Mutating an antibody Fv against an Endozoicomonas DUF397 domain-containing protein

The target, a DUF397 domain-containing protein from Endozoicomonas (its residues carry no prefix): MNSYFEKDSHFKKSLACPPCFNVRCVTVAISPNQEVAMRNSSDPQKTTLVFNRDEWDAFIKGVKGGDFDIR

The starting Fv (heavy chain H: and light chain L:, each numbered sequentially): VH: QVQLVESGPALVKPTQTLTLTCSFSGFSLTTSGILVSWIRQPPGKALEWLALINSKDEKAYSSSLKTRLTISKDTSKSQVVLTMTNMDPVDTATYYCARGYYDDVNHDLSIDLWGRGTLVTVSS VL: QPVLTQPPSASGTPGQRVTISCSGSSSDKGFYNVSWYQQVPGTAPKLLIYGNDERPSGVPDRFSGSKSATSASLAISGLQSEDEADYYCAAIVDIDNLTLVFGGGTKLTVL

Nothing here was measured at the bench; every structure and every effect on binding comes from a predictive model.

Step 1. H:V105→E and H:N106→D in CDR-H3, together with L:I95→Y in CDR-L3, make the Fv far less likely to bind, by the model. In the template, H:V105 packs against F11, K13 and T27, H:N106 hydrogen-bonds to the backbone of D8, and L:I95 rests on R24 and S42. The variant cannot be placed reliably, so its contacts are unknown. Burying a glutamate at a valine's site and setting an aspartate beside D8 both look costly, but the three effects cannot be separated.

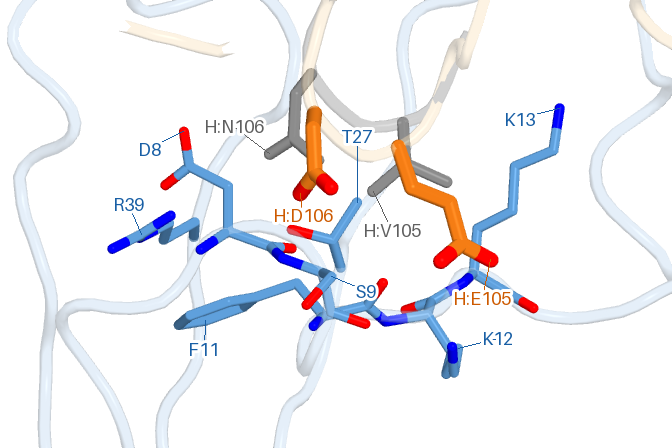
H:V105→E and H:N106→D laid onto the earlier design's pose near D8, F11, K13 and T27, with old side chains in gray, new ones in orange and target residues in blue. Here and below, any dashes link polar atoms that lie close in one sampled model; the discussion ignores those that don't recur across predictions.

Step 2. L:N33→R, in CDR-L1, is predicted to destabilize the complex severely. The asparagine hydrogen-bonds to both D8 and K46, whereas the arginine variant has no dependable docking geometry. Arginine could in principle pair with D8, but it is much longer and would bring positive charge toward K46, either of which may explain the loss.

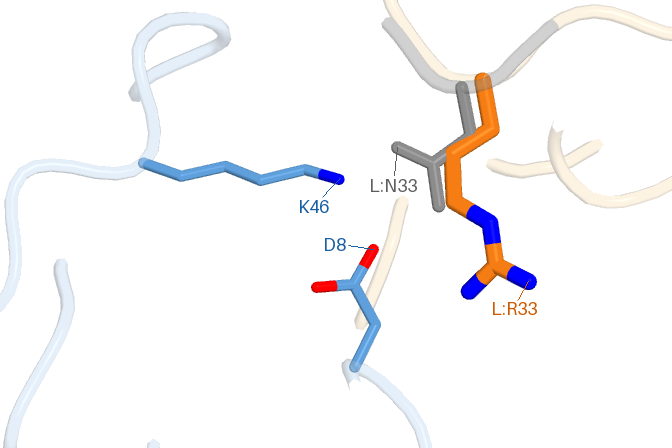
L:N33→R with target residues D8 and K46.

Step 3. With H:H107→F in CDR-H3 and L:Y32→R in CDR-L1, the modelled interaction gets much weaker. The original residues hold the same target loop: H:H107 hydrogen-bonds to the backbone of S41, and L:Y32 to that of S42 while lying against S42 and P44. Changing both may loosen that grip, though the model settles on no clear arrangement to confirm it.

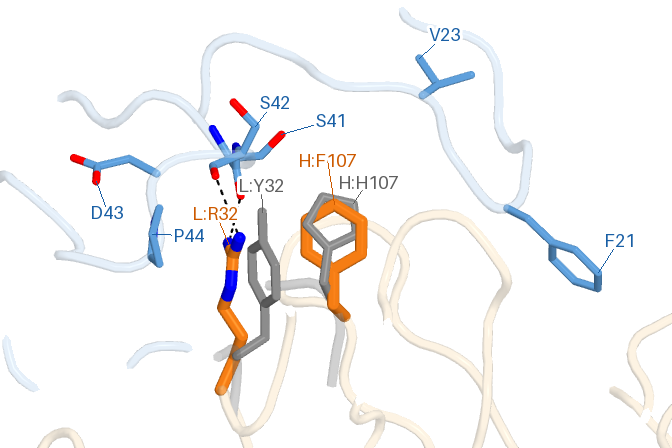
L:Y32→R and H:H107→F around S41, S42 and P44.

Step 4. H:E58→H, in CDR-H2, leaves the Fv less likely to bind, by the model. The glutamate lies along C20 and F21, and with histidine the placement becomes uncertain. A rigid ring may follow this surface less well than a flexible chain does. The starting Fv remains the template.

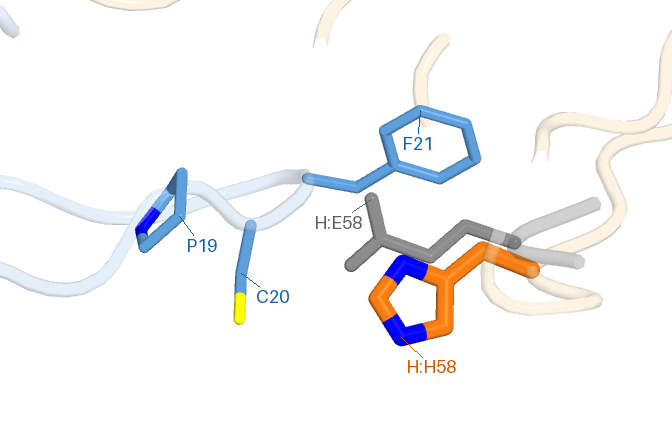
H:E58→H next to P19, C20 and F21.

Step 5. Combining H:K56→L in CDR-H2 with H:Y102→W and H:H107→F in CDR-H3 is predicted to stabilize the complex. Each gives up a hydrogen bond to the target backbone, at P19, F21 and S41 respectively. H:L56 only grazes P19 and C20, but H:W102 keeps the packing on F21, and H:F107 lies against S41 and S42.

Nearby, H:L35 now packs on F21, H:E58 hydrogen-bonds to its backbone and H:V105 reaches K12, while L:I95 lets go of S42. A snugger nonpolar enclosure for F21 is a plausible explanation, though no single mutation can take the credit. All three enter the template.

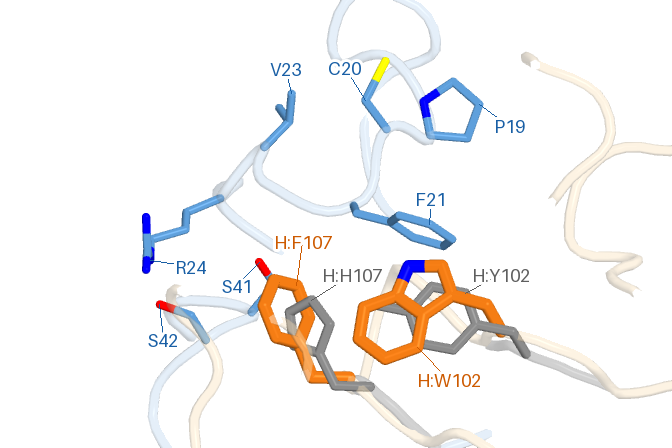
H:H107→F and H:Y102→W with F21, S41 and S42.

Step 6. The modelled interaction weakens sharply on introducing H:E58→D and H:F107→H, and no trustworthy pose emerges. Aspartate keeps the charge but may be too short to maintain the glutamate's packing on C20 and F21 and its hydrogen bond to the F21 backbone. Histidine, which the starting Fv accommodated, replaces the phenyl ring lying on S41 and S42. Either change could be responsible.

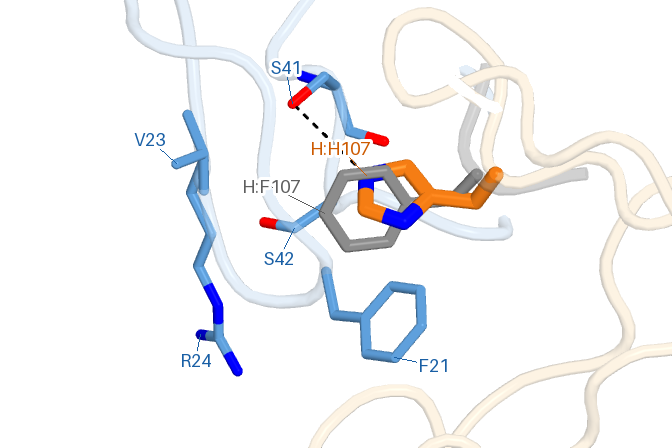
H:F107→H near R24, S41 and S42.

Step 7. L:N33→D makes the modelled interaction stronger. The asparagine's hydrogen bonds to D8 and K46 give way to a salt bridge with K46, at the price of a like charge close to D8. The salt bridge apparently outweighs the repulsion. Read alongside the arginine of step 2, this suggests that the position suits a short side chain that complements K46. The aspartate is carried forward.

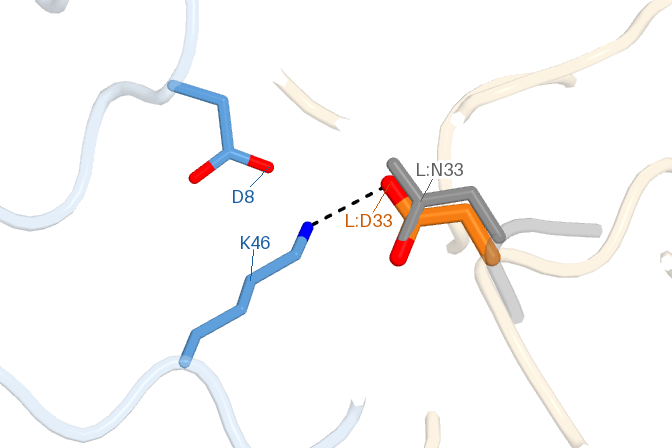
L:N33→D with D8 and K46.

Step 8. H:K56's replacement is changed again in H:L56→D, alongside H:K59→T in CDR-H2 and L:L98→Y in CDR-L3, and the set is predicted to destabilize the complex. H:D56 merely brushes C20, and H:T59 loses the lysine's faint contact with F21. L:Y98 retains the leucine's packing on F21 and adds both packing and a hydrogen bond to the backbone at N22, so the contacts do not explain the decline. Extra negative charge beside the nonpolar P19–F21 stretch is one possibility.

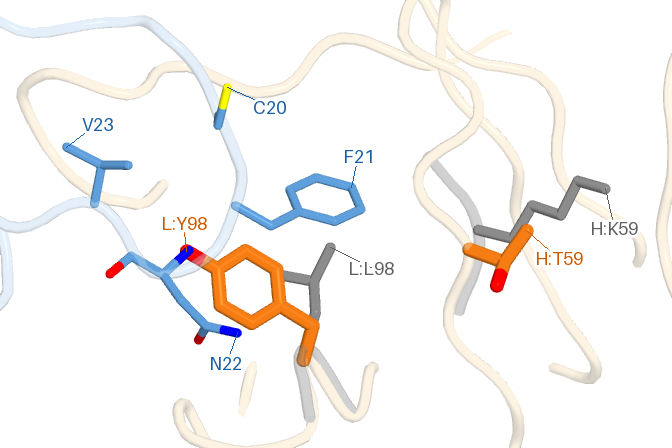
L:L98→Y and H:K59→T around C20, F21 and N22.

Step 9. H:N54→S, in CDR-H2, leaves the modelled interaction essentially unchanged. Serine packs on F21 as asparagine does, and H:F107 picks up a contact with R24 to no evident benefit. The amide therefore seems dispensable, but the template keeps its asparagine.

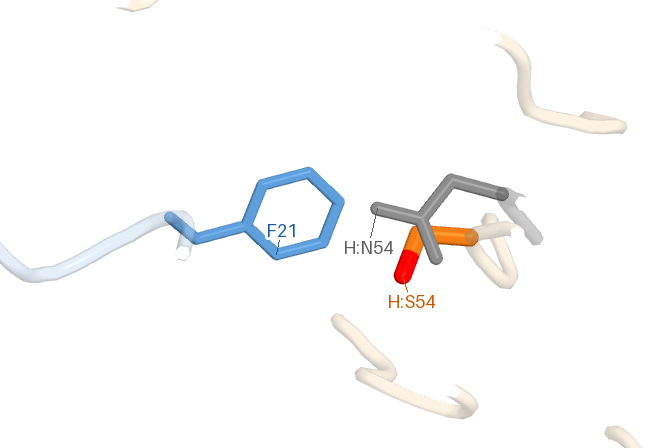
H:N54→S beside F21.

Step 10. When H:N54→S is joined by H:D104→L in CDR-H3 and L:I95→T, the Fv is much less likely to bind, by the model. H:S54 still meets F21. H:L104 packs on K13 and P19 but cannot form the aspartate's salt bridge with K13, and L:T95 loses the isoleucine's light touch on N22 and R24. H:L56 gains packing on P19, while H:V105 slips off K12. Since the serine alone is neutral, the lost salt bridge is the leading suspect, though the threonine may contribute.

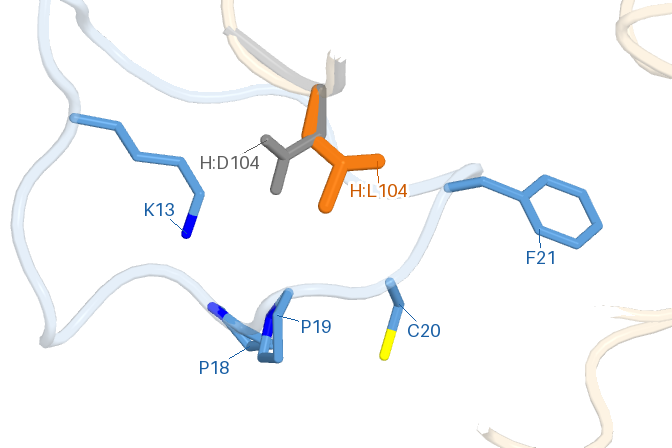
H:D104→L with K13, P18 and P19.

Step 11. Two neighboring mutations in CDR-L1, L:F31→Q and L:Y32→R, strengthen the modelled interaction. L:Q31 skims P44 and Q45, where the phenylalanine only skimmed P44. L:R32 preserves the tyrosine's hydrogen bond to the S42 backbone and its packing on P44, though not its packing on S42. Meanwhile H:F107 extends onto V23 and R24, which may account for part of the gain.

Both mutations join the template. It now contains L:R32 and H:F107, the very pair predicted to be so damaging in step 3, so their effect evidently depends on the surrounding residues.

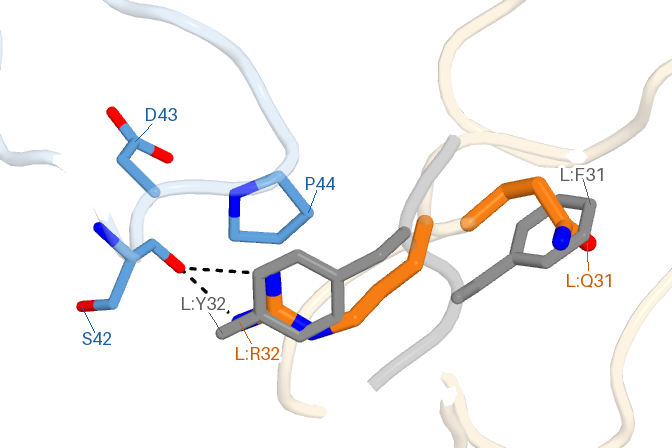
L:Y32→R and L:F31→Q along S42, D43 and P44.

Step 12. H:F107→W, L:N52→D in CDR-L2 and L:L98→H together bring a large predicted destabilization of the complex. Much of the interface looks richer: H:W107 adds F21 to the phenylalanine's contacts, L:H98 stays on F21 and hydrogen-bonds to its backbone, H:L56 packs on C20, and L:D53 pairs with K7.

However, L:D52 trades the asparagine's slight contact with K46 for a position near D8, which already has L:D33 close by, and L:K67 now sits near K46. These like-charge pairs, perhaps with crowding around F21, may outweigh the additions.

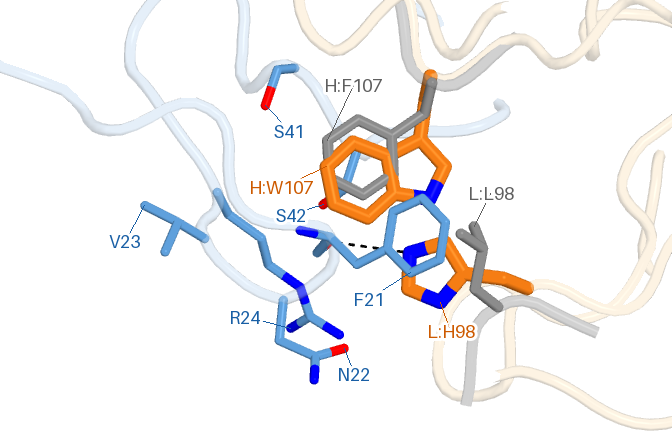
H:F107→W and L:L98→H around F21, V23, R24, S41 and S42.

Step 13. With H:V105→T and, in CDR-L3, L:D96→T, the modelled interaction is far weaker. H:T105 still packs on F11, K12 and T27 but loses K13, and it brings a hydroxyl into a site that held a methyl group. L:T96 gives up both the salt bridge with R24 and a backbone hydrogen bond to N22, keeping only a marginal contact with N22. Both substitutions could plausibly hurt.

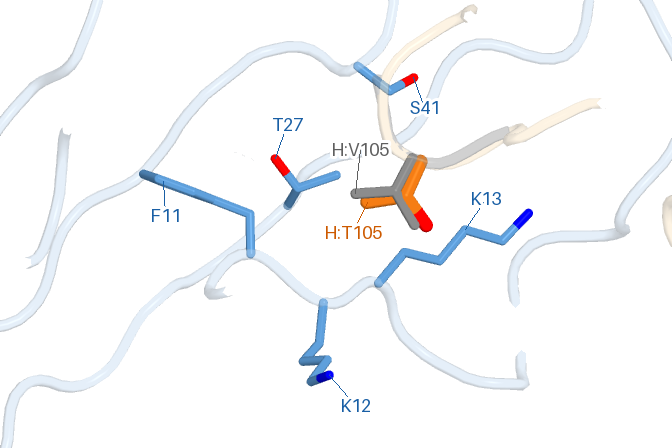
H:V105→T among F11, K12, K13 and T27.

Step 14. On its own, L:D96→H makes the Fv less likely to bind, by the model. Like threonine, histidine hardly reaches N22 and loses the hydrogen bond there along with the salt bridge to R24. This isolates a contribution from the aspartate, most likely through those interactions. The larger drop in step 13 hints that H:V105→T carries a cost too.

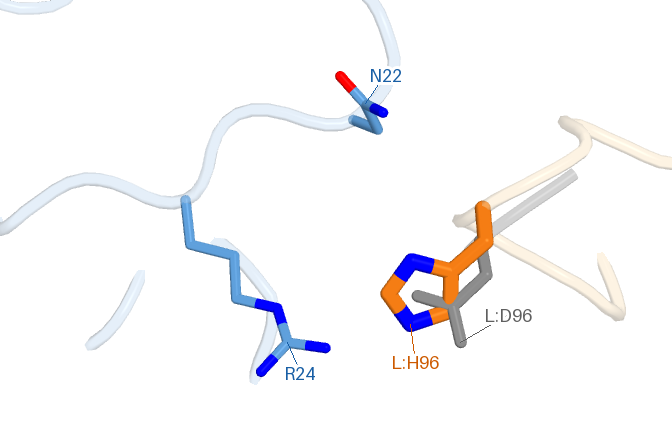
L:D96→H with N22 and R24.

Step 15. H:L35→F in CDR-H1, combined with H:V105→T and H:F107→Y, is predicted to destabilize the complex greatly. H:F35 fails to hold the leucine's contact with F21, and H:T105 retains only T27. H:Y107 hydrogen-bonds to the backbone of F21 and V23 and stays on S41, but stops packing on V23, R24 and S42. H:N106 also loses its hydrogen bond to D8. The new polar contacts seem a poor exchange for so much packing.

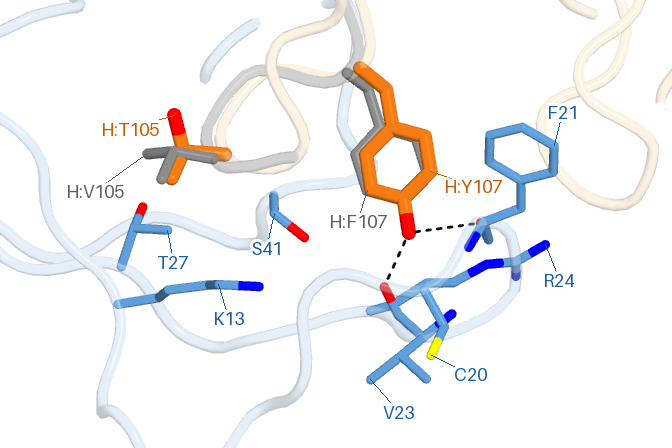
H:F107→Y and H:V105→T with F21, V23, R24, T27 and S41.

Step 16. The combination of H:N54→S, H:D104→E and L:D96→S yields a much weaker modelled interaction, with no well-defined complex to inspect. Serine at L:96 removes the charge that pairs with R24. Glutamate at H:104 keeps its charge, but its extra length may disturb the fit against K13. Given step 9, these are likelier causes than H:N54→S.

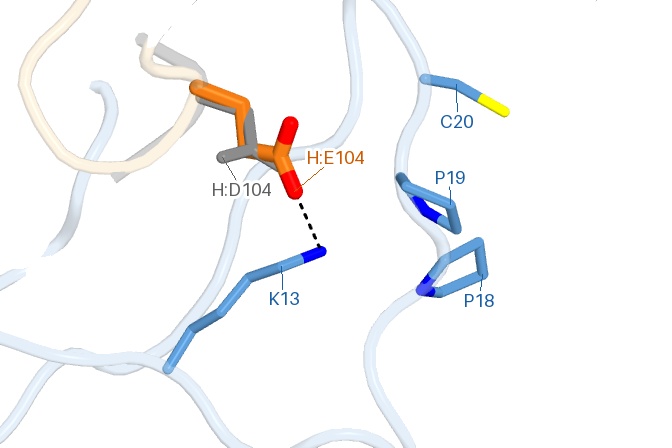
H:D104→E near K13, P18 and P19.

The best design is the template from step 11, carrying H:K56→L, H:Y102→W, H:H107→F, L:F31→Q, L:Y32→R and L:N33→D. By the model, it is far more likely to bind than the starting Fv, and its interface is predicted with confidence.

Its sequence: VH: QVQLVESGPALVKPTQTLTLTCSFSGFSLTTSGILVSWIRQPPGKALEWLALINSLDEKAYSSSLKTRLTISKDTSKSQVVLTMTNMDPVDTATYYCARGYWDDVNFDLSIDLWGRGTLVTVSS VL: QPVLTQPPSASGTPGQRVTISCSGSSSDKGQRDVSWYQQVPGTAPKLLIYGNDERPSGVPDRFSGSKSATSASLAISGLQSEDEADYYCAAIVDIDNLTLVFGGGTKLTVL

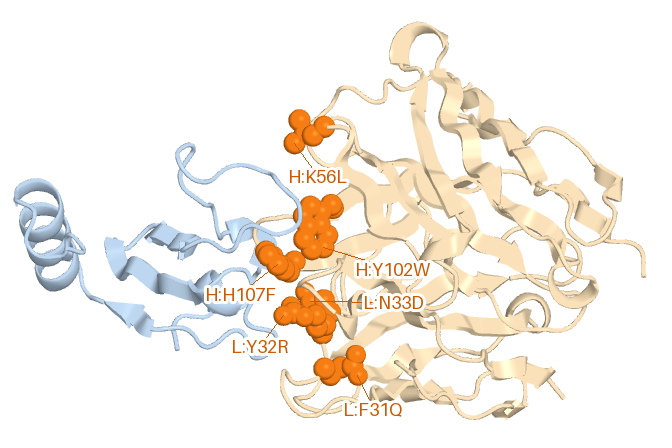
The whole final complex, with the target in pale blue, the binder in pale orange and side chains that differ from the start as orange spheres.

For this target, the predictions favor a largely nonpolar enclosure around F21, built from H:L35, H:L52, H:W102 and L:L98. A small side chain suffices at H:54, while H:E58 supplies both packing and a hydrogen bond to the target backbone. Beside this pocket, they favor phenylalanine at H:107, spanning V23, R24, S41 and S42, and a compact hydrophobe at H:105 against F11, K12, K13 and T27, although both preferences rest on combined mutations.

The target's basic residues are best met with carboxylates: L:D33 for K46, L:D96 for R24, H:D104 for K13 and L:E54 for K7. Single mutations support the first two directly. H:N106 and L:R32 add hydrogen bonds to the backbone at D8 and S42, and L:I95 packs on R24.

The predictions argue against arginine at L:33, histidine at H:58 and removing the existing salt bridges. More tentatively, they disfavor further acids near D8, polar residues at H:105 and larger rings at H:35, H:107 or L:98, even when such changes add contacts.